Nanobody substitutions against a predicted Staphylococcus ester cyclase

The starting design is a nanobody (VHH) that lays its CDR2 across helices of a predicted ester cyclase from Staphylococcus, with CDR1 and CDR3 alongside.

Target, possibly a single domain: MKNRKELIKAFYKLIENEDYEELKTFCHDDFVFYPQIDTPYYGVEGLKVSEGKNFAAFPDFKMPVKEIILGNNNSAAVYLTFEGKHTGTPFNGVRPNGKHVRFSLMMLLKFKDNKIVEKIACRCQ

Starting binder: QLQLVESGGGLVQAGGSMRLSCAASRNISDYIVGWHRQAPGKQRELVAKIIISYPLYADSVKGRFTISRDNTKNTVYLQMNSLKVEDTAVYYCAAHRNSPENAYWGQGTQVTVSS

In silico complex, binder last:
Amino acid sequence: MKNRKELIKAFYKLIENEDYEELKTFCHDDFVFYPQIDTPYYGVEGLKVSEGKNFAAFPDFKMPVKEIILGNNNSAAVYLTFEGKHTGTPFNGVRPNGKHVRFSLMMLLKFKDNKIVEKIACRCQ
Amino acid sequence: QLQLVESGGGLVQAGGSMRLSCAASRNISDYIVGWHRQAPGKQRELVAKIIISYPLYADSVKGRFTISRDNTKNTVYLQMNSLKVEDTAVYYCAAHRNSPENAYWGQGTQVTVSS
């Protein structure tokens, strides 16, 4: 039986590899991604649109998982980094400048029926 | 370029077992690796995939097939148990590190299950 930490590592590997068809098998039918509070992207297609912006700006974009903390109520916290060289499209109003970007993120994941139903990003300004 | 070579196919009776191997020409620890199969007159279908160490299976093979990897040997395996005649196909290994559209494919190995 696969454990939840291994499922979460695989989930982020699929995102990093742009394997969205397989990603659907990890996601509940009601899946929603919130890159910011109150900003939903619905389903795996919504996640693909949101992540597509990252790959367009940073073609070598990666999100290494650093730590996973499992919660008691079908939740998990994931500490990871956003990493890439800005050589593609504009990002957050900044034109590509060839600089390497690296910053930390926390993600809250919620589960339903042993599938990921919400993915909520925590960003600091 | 990454090269993949399948081996271990052949003839087996229904209810039998067989193990396929996919040997890679270099380290594939960063790759998502899968086994696909194509029966005569049918479309190629995913059988199993391994993401780091996390396996996924098509419904038709769950509980009968096991995918595993040995990164020290750059090799991915498919253990096939309780084989059925409908498992008869050419089995292909595929690996991708980027989008699945850029996967590397092996040449395939024939598996024939006789009743």
């Amino acid at each position: 039986m696969k454990n939840r930490k291994e499922l979460i590592k695989a989930f982020y590997k699929l995102i990093e590899n742009e394997d969205y068809e397989e990603l659907k098998t990890f996601c509940h039918d009601d899946f929603v991604f919130y890159p910011q509070i109150d900003t939903p992207y619905y389903g795996v297609e919504g996640l693909k649109v949101s992540e597509g912006k990252n790959f367009a700006a940073f073609p070598d974009f990666k999100m290494p998982v650093k730590e996973i903390i499992l919660g008691n109520n079908n939740s998990a916290a994931v500490y990871l980094t956003f990493e890439g060289k800005h050589t593609g499209t504009p990002f957050n109003g900044v034109r590509p400048n060839g600089k390497h970007v690296r910053f930390s993120l926390m993600m809250l994941l919620k589960f339903k029926d042993n599938k990921i139903v919400e993915k909520i990003a925590c960003r600091c300004q | 370029q990454l090269q993949l070579v399948e081996s271990g196919g052949g003839l087996v009776q229904a209810g039998g077992s067989m193990r396929l191997s996919c040997a890679a020409s270099r380290n594939i620890s960063d790759y998502i690796v899968g086994w696909h199969r194509q029966a005569p007159g049918k479309q190629r279908e995913l059988v199993a995939k391994i993401i780091i160490s996390y396996p996924l299976y098509a419904d038709s093979v769950k509980g009968r097939f096991t995918i595993s990897r040995d990164n020290t040997k750059n090799t991915v395996y498919l253990q096939m148990n309780s084989l059925k005649v409908e498992d008869t196909a050419v089995y292909y290994c595929a690996a991708h590190r980027n989008s699945p559209e850029n996967a590397y494919w092996g040449q395939g190995t024939q598996v024939t299950v006789s009743s």

Numbering is sequential along each chain and follows no antibody scheme. Binder I51 and Y54 cover a nonpolar patch formed by target L7, A10, L14 and F26. Binder K49 forms salt bridges with target D19 and E22, while binder D30, I32 and I52 meet target K13. All structures and effects here come from computational predictions assessed at the interface, not from measurement. Each step modifies the parent sequence, meaning the best design so far.

1. The I32D, I52G, Y54F variant's predicted grip on the target is looser than before. In the parent, binder I32 and I52 lie against target K13, and Y54 covers the nonpolar patch. Losing two branched side chains may cost packing, but the variant has no reliable pose to confirm this.

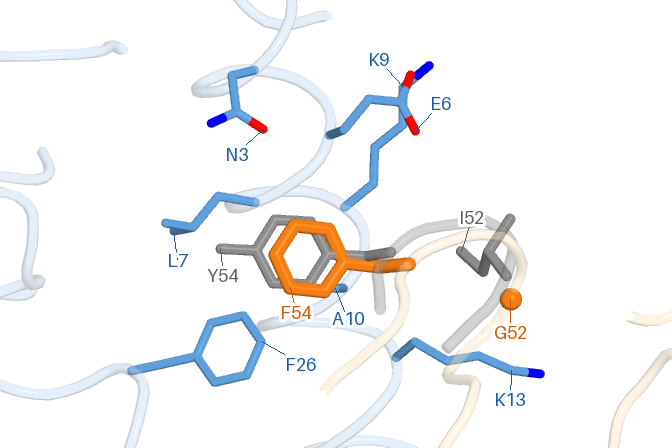
Y54F and I52G, with old side chains gray and new ones orange, near target E6, K13 and F26 in blue. The close-ups each come from a single predicted structure, whose polar contacts are dashed; some don't hold up in repeat predictions, and the text doesn't count them.

2. There is reason to expect that I52V, Y54F and P55E make binding neither stronger nor weaker. Binder V52 keeps target K13 but loses K9, and binder F54 and E55 give up target K2. The ring still covers the nonpolar patch, suggesting that its hydroxyl is dispensable here. The parent sequence stays.

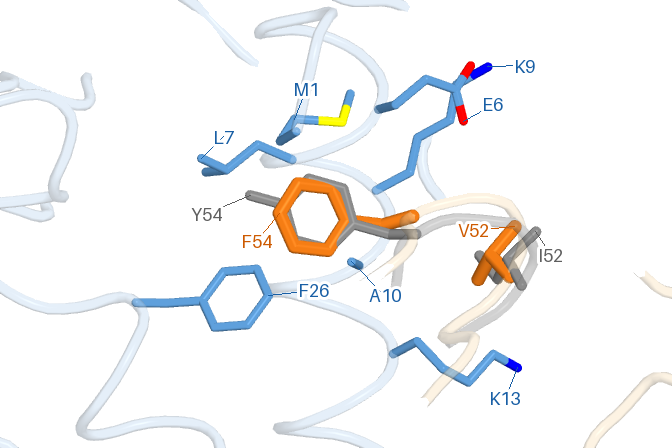
Y54F and I52V near target L7, A10, K13 and F26.

3. S53Q, R97G and E101K are expected to improve binding. Binder R97 only grazes target N17, whereas G97 makes a backbone hydrogen bond to target K13, perhaps because glycine frees the loop. Binder Q53 trades a hydrogen bond to target E6 for packing, and K101 has no steady partner. All three substitutions carry forward.

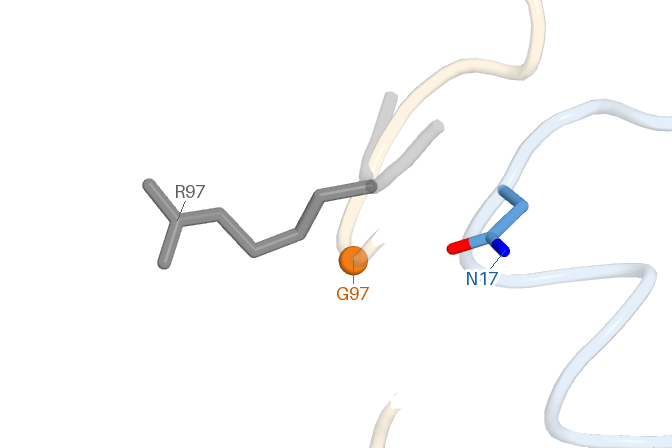
R97G beside target N17.

4. Predicted binding, given I32D, P55E and H96W, drops sharply. Binder D32 adds a salt bridge to target K13, but binder D30 and G97 lose their backbone hydrogen bonds to that lysine, possibly a poor exchange. Neither E55 nor W96 engages the target steadily.

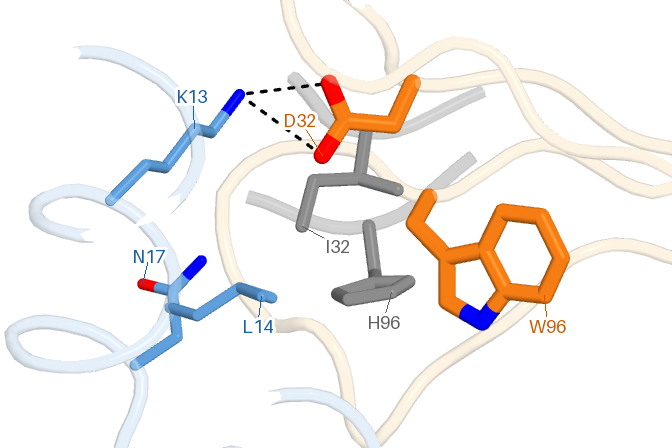
I32D and H96W near target K13, L14 and N17.

5. The P55E, H96W, N98R variant's modelled grip is tighter than before. Binder N98 has a backbone hydrogen bond to target N17, whereas the longer R98 bonds to the backbone of target E16 and F61 and rests against D60 and F61. Binder E55 and W96 make little contact, so arginine is a plausible cause, though it is not tested alone. All three enter the parent sequence.

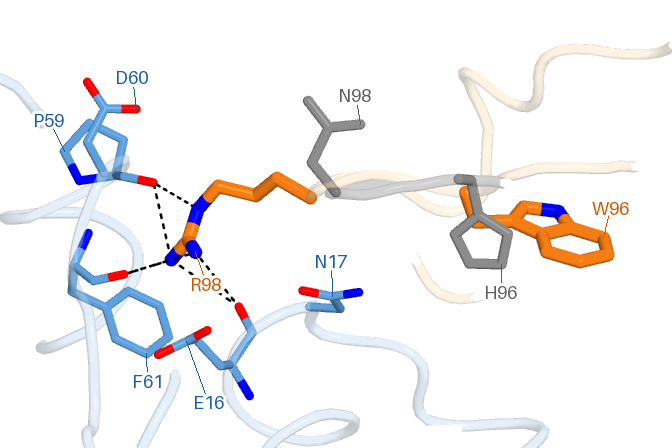
N98R and H96W near target E16, N17, D60 and F61.

6. There is reason to expect that I32D, R98G and N102G make binding stronger. Binder residue 32 leaves target K13 and hydrogen-bonds to N17, despite the like charge of D19 nearby. Neither glycine makes steady contact, but binder D30 gains salt bridges to target K13 and K62, and binder K101 now holds the backbone site that R98 vacates. This rearrangement may explain why I32D fares better here than in steps 1 and 4. The variant becomes the parent sequence.

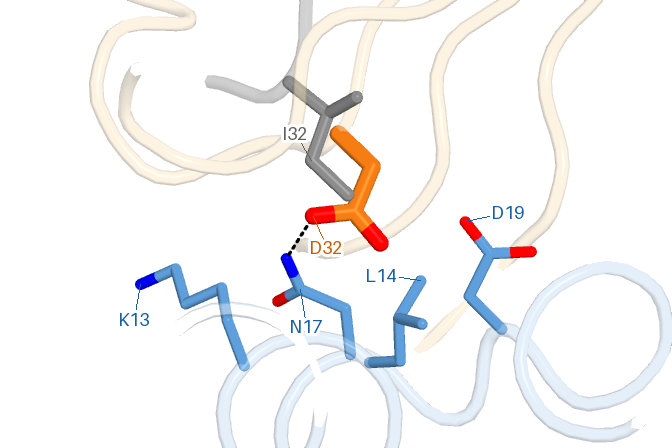
I32D near target K13, N17 and D19.

7. W96Y, G97P and K101R are expected to weaken binding greatly. In the parent, binder W96 rests on target D19, and binder K101 bonds to target E16 and F61. Proline may restrict the loop between them, although the variant cannot be placed with confidence.

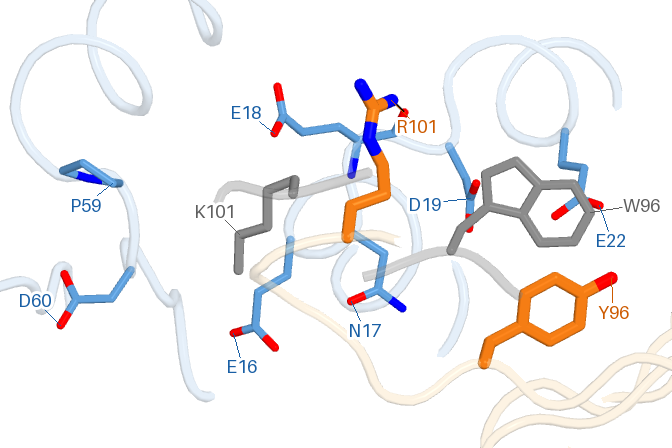
K101R and W96Y near target E16, N17, E18 and D19.

8. Computed binding, given D32V, K49H and Y54V, drops steeply. The substitutions replace the side chains that bond to target N17, pair with D19 and E22, and set a ring on the nonpolar patch. No dependable pose shows which change matters most.

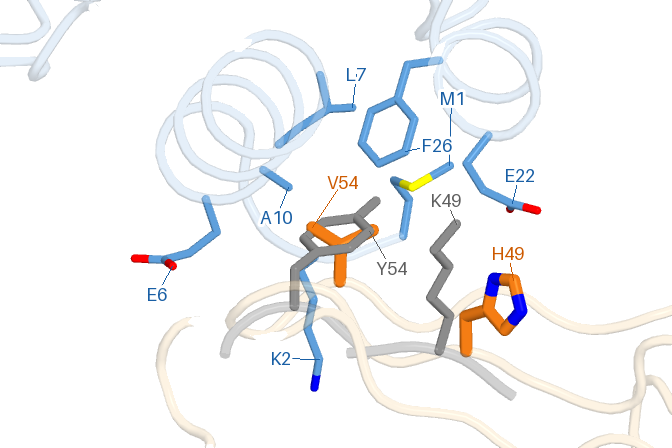
Y54V and K49H near target L7, A10, E22 and F26.

9. The Y31M, W96Y, G97E variant's predicted grip is far looser. The binder shifts, none of the new residues holds a steady contact, and position 96 no longer rests on target D19. Binder D30 loses its bonds to target K13 and N17, and a salt bridge from binder D32 to K13 apparently fails to compensate.

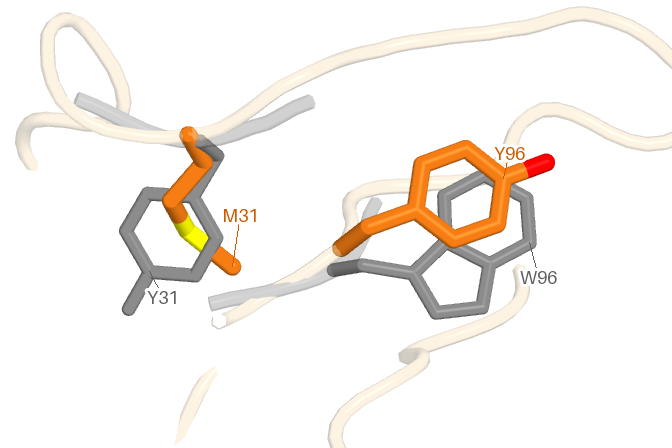
W96Y and Y31M, with the old binder laid onto the new pose and no target residue near enough to draw.

10. There is reason to expect that Q53A, W96S and K101R make binding much weaker. Alanine loses the hydrogen bond to target E6, serine hardly reaches D19, and arginine only brushes the E16 and F61 site. Binder D30 also loses both salt bridges, so the damage extends beyond the substituted positions.

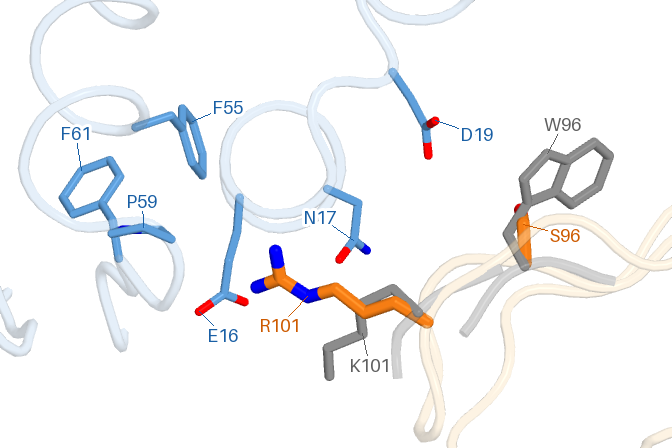
K101R and W96S near target E16, D19 and F61, with the old binder laid onto the new pose.

11. Y54R, L56D and G97E are expected to weaken binding severely. In the parent's geometry, binder R54 would bring charge onto the nonpolar patch, and D56 would put an acid where leucine meets target E22. Both look unfavorable, but the variant's own placement is uncertain.

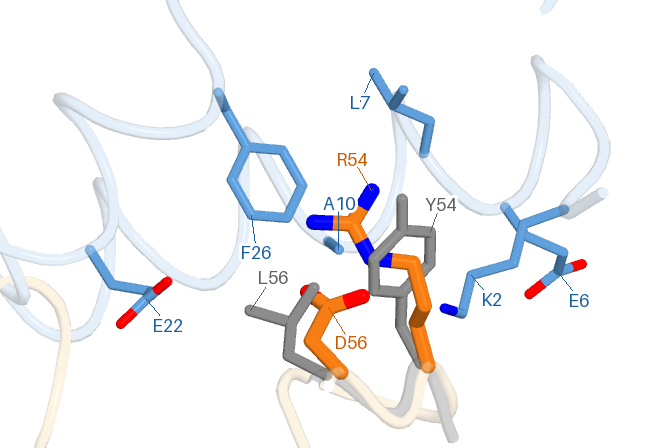
Y54R and L56D laid onto the parent's pose, near target L7, E22 and F26.

12. Modelled binding, given K49L, I51L and P100D, drops a long way. Binder L49 cannot form lysine's salt bridges, and L51 reshapes a side chain seated against target A10, L14 and F26. Binder P100 only skims target P59 in the parent. Without a trustworthy pose, the cause stays open.

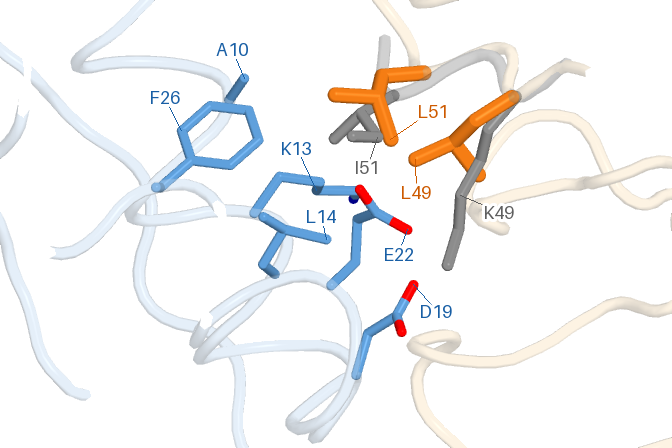
I51L and K49L laid onto the parent's pose, near target L14, D19, E22 and F26.

13. The G97R, K101E, G102N variant's computed grip is much looser. Glutamate cannot donate the hydrogen bonds that binder K101 gives to the target backbone, and replacing two glycines may constrain CDR3. Both are inferences, since no reliable pose emerges.

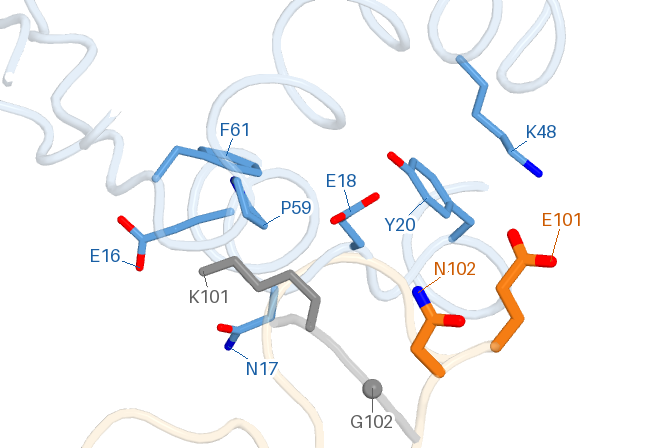
K101E and G102N laid onto the parent's pose, near target E16, E18 and F61.

14. There is reason to expect that D32I, W96H and G97R make binding far weaker. These reversions restore starting contacts, with binder I32 against target K13, L14 and N17 and binder H96 bonded to target D19. However, binder D30 loses its bonds to target N17 and K62, and binder K101 its bond to target E16, which may outweigh the gains.

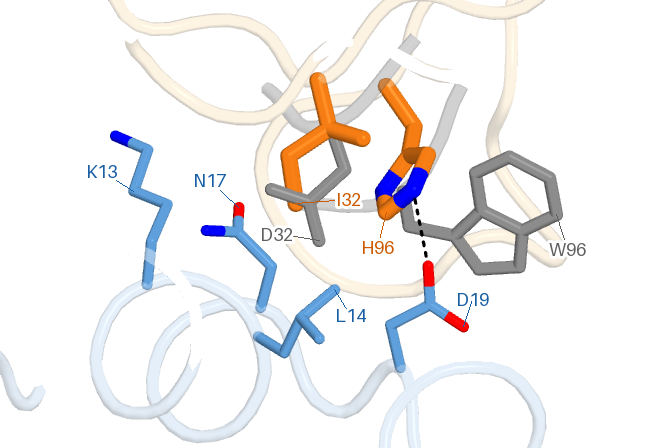
D32I and W96H near target K13, L14, N17 and D19.

15. I51M, Y54F and S99G are expected to weaken binding greatly. Y54F is tolerated in step 2, albeit in another background, so suspicion falls more on replacing binder I51 at the nonpolar patch or S99 against target D60. The pose is too uncertain to decide.

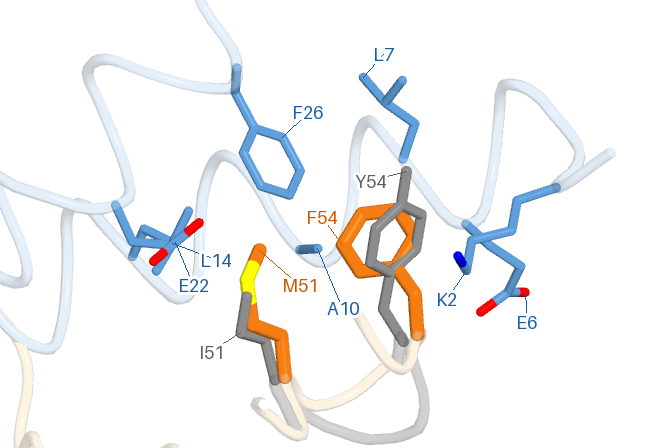
Y54F and I51M laid onto the parent's pose, near target A10, L14 and F26.

16. Predicted binding, given L56R, G97E and S99T, drops heavily. In the parent, these positions meet target E22, N17 (lightly) and D60 respectively, and no dependable new contacts explain the result. G97E also appears in steps 9 and 11, but never alone.

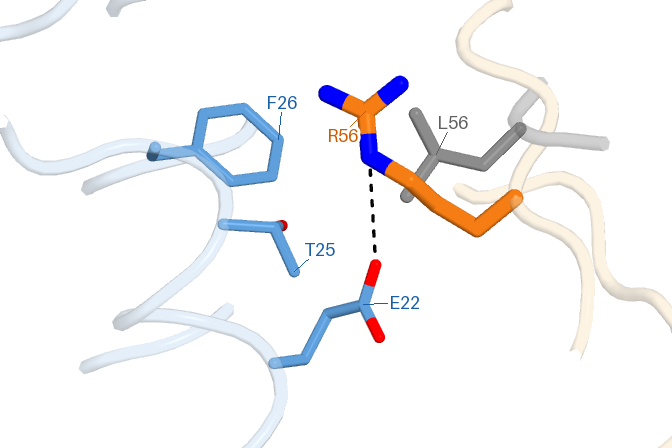
L56R near target E22, T25 and F26.

17. The D30Q, I52Q, W96H variant's modelled grip is looser than before. Neutral binder Q30 still hydrogen-bonds to target K13 and N17 but cannot form salt bridges. Binder Q52 loses target K9, while binder H96 stays against target D19. Lost charge pairing is a plausible contributor.

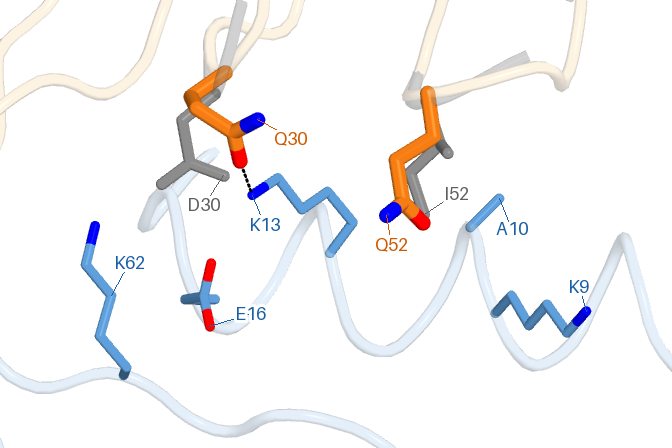
D30Q and I52Q near target K9, K13 and K62.

18. There is reason to expect that D32I, Q53S and W96N make binding much weaker. Binder S53 keeps a hydrogen bond to target E6, and binder N96 exchanges packing on target D19 for a backbone bond to N17. Binder I32 lacks aspartate's bond to N17, and binder D30 loses both salt bridges. As in step 14, this suggests that D32 helps position D30.

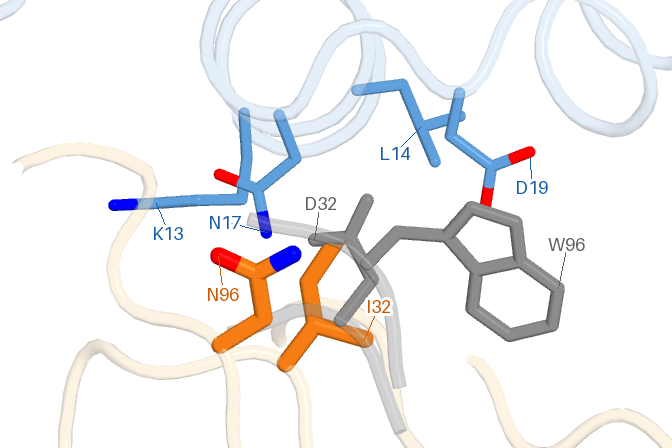
D32I and W96N near target K13, N17 and D19.

The best design comes from step 6 and is predicted to bind far better than the start. Its net substitutions are I32D, S53Q, P55E, H96W, R97G, N98G, E101K and N102G.

Final binder: QLQLVESGGGLVQAGGSMRLSCAASRNISDYDVGWHRQAPGKQRELVAKIIIQYELYADSVKGRFTISRDNTKNTVYLQMNSLKVEDTAVYYCAAWGGSPKGAYWGQGTQVTVSS

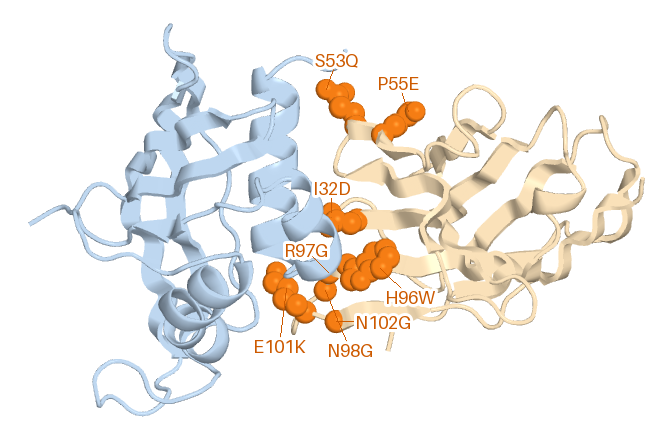
The final complex, with the target pale blue, the binder pale orange and side chains that differ from the start as orange spheres.

Against this target, the predictions favor a nonpolar CDR2 center flanked by complementary charges. Binder I51 and an aromatic ring at 54 cover target L7, A10, L14 and F26, with aliphatic side chains at binder 52 and 56 beside them. Binder K49 supplies positive charge for target D19 and E22, and a polar residue at binder 53 bonds to target E6.

In the other loops, they favor an acid at binder 30 for target K13 and K62, binder W96 against target D19, and binder K101 donating hydrogen bonds to the backbone of target E16 and F61. Binder D32 suits target N17, but appears in an improved design only alongside the glycine-rich CDR3. The predictions disfavor variants that remove the ring at binder 54, put charge at 56, neutralize 30 or 49, or replace I51, G97 or K101. Because every step combines substitutions, each single-position preference remains an inference.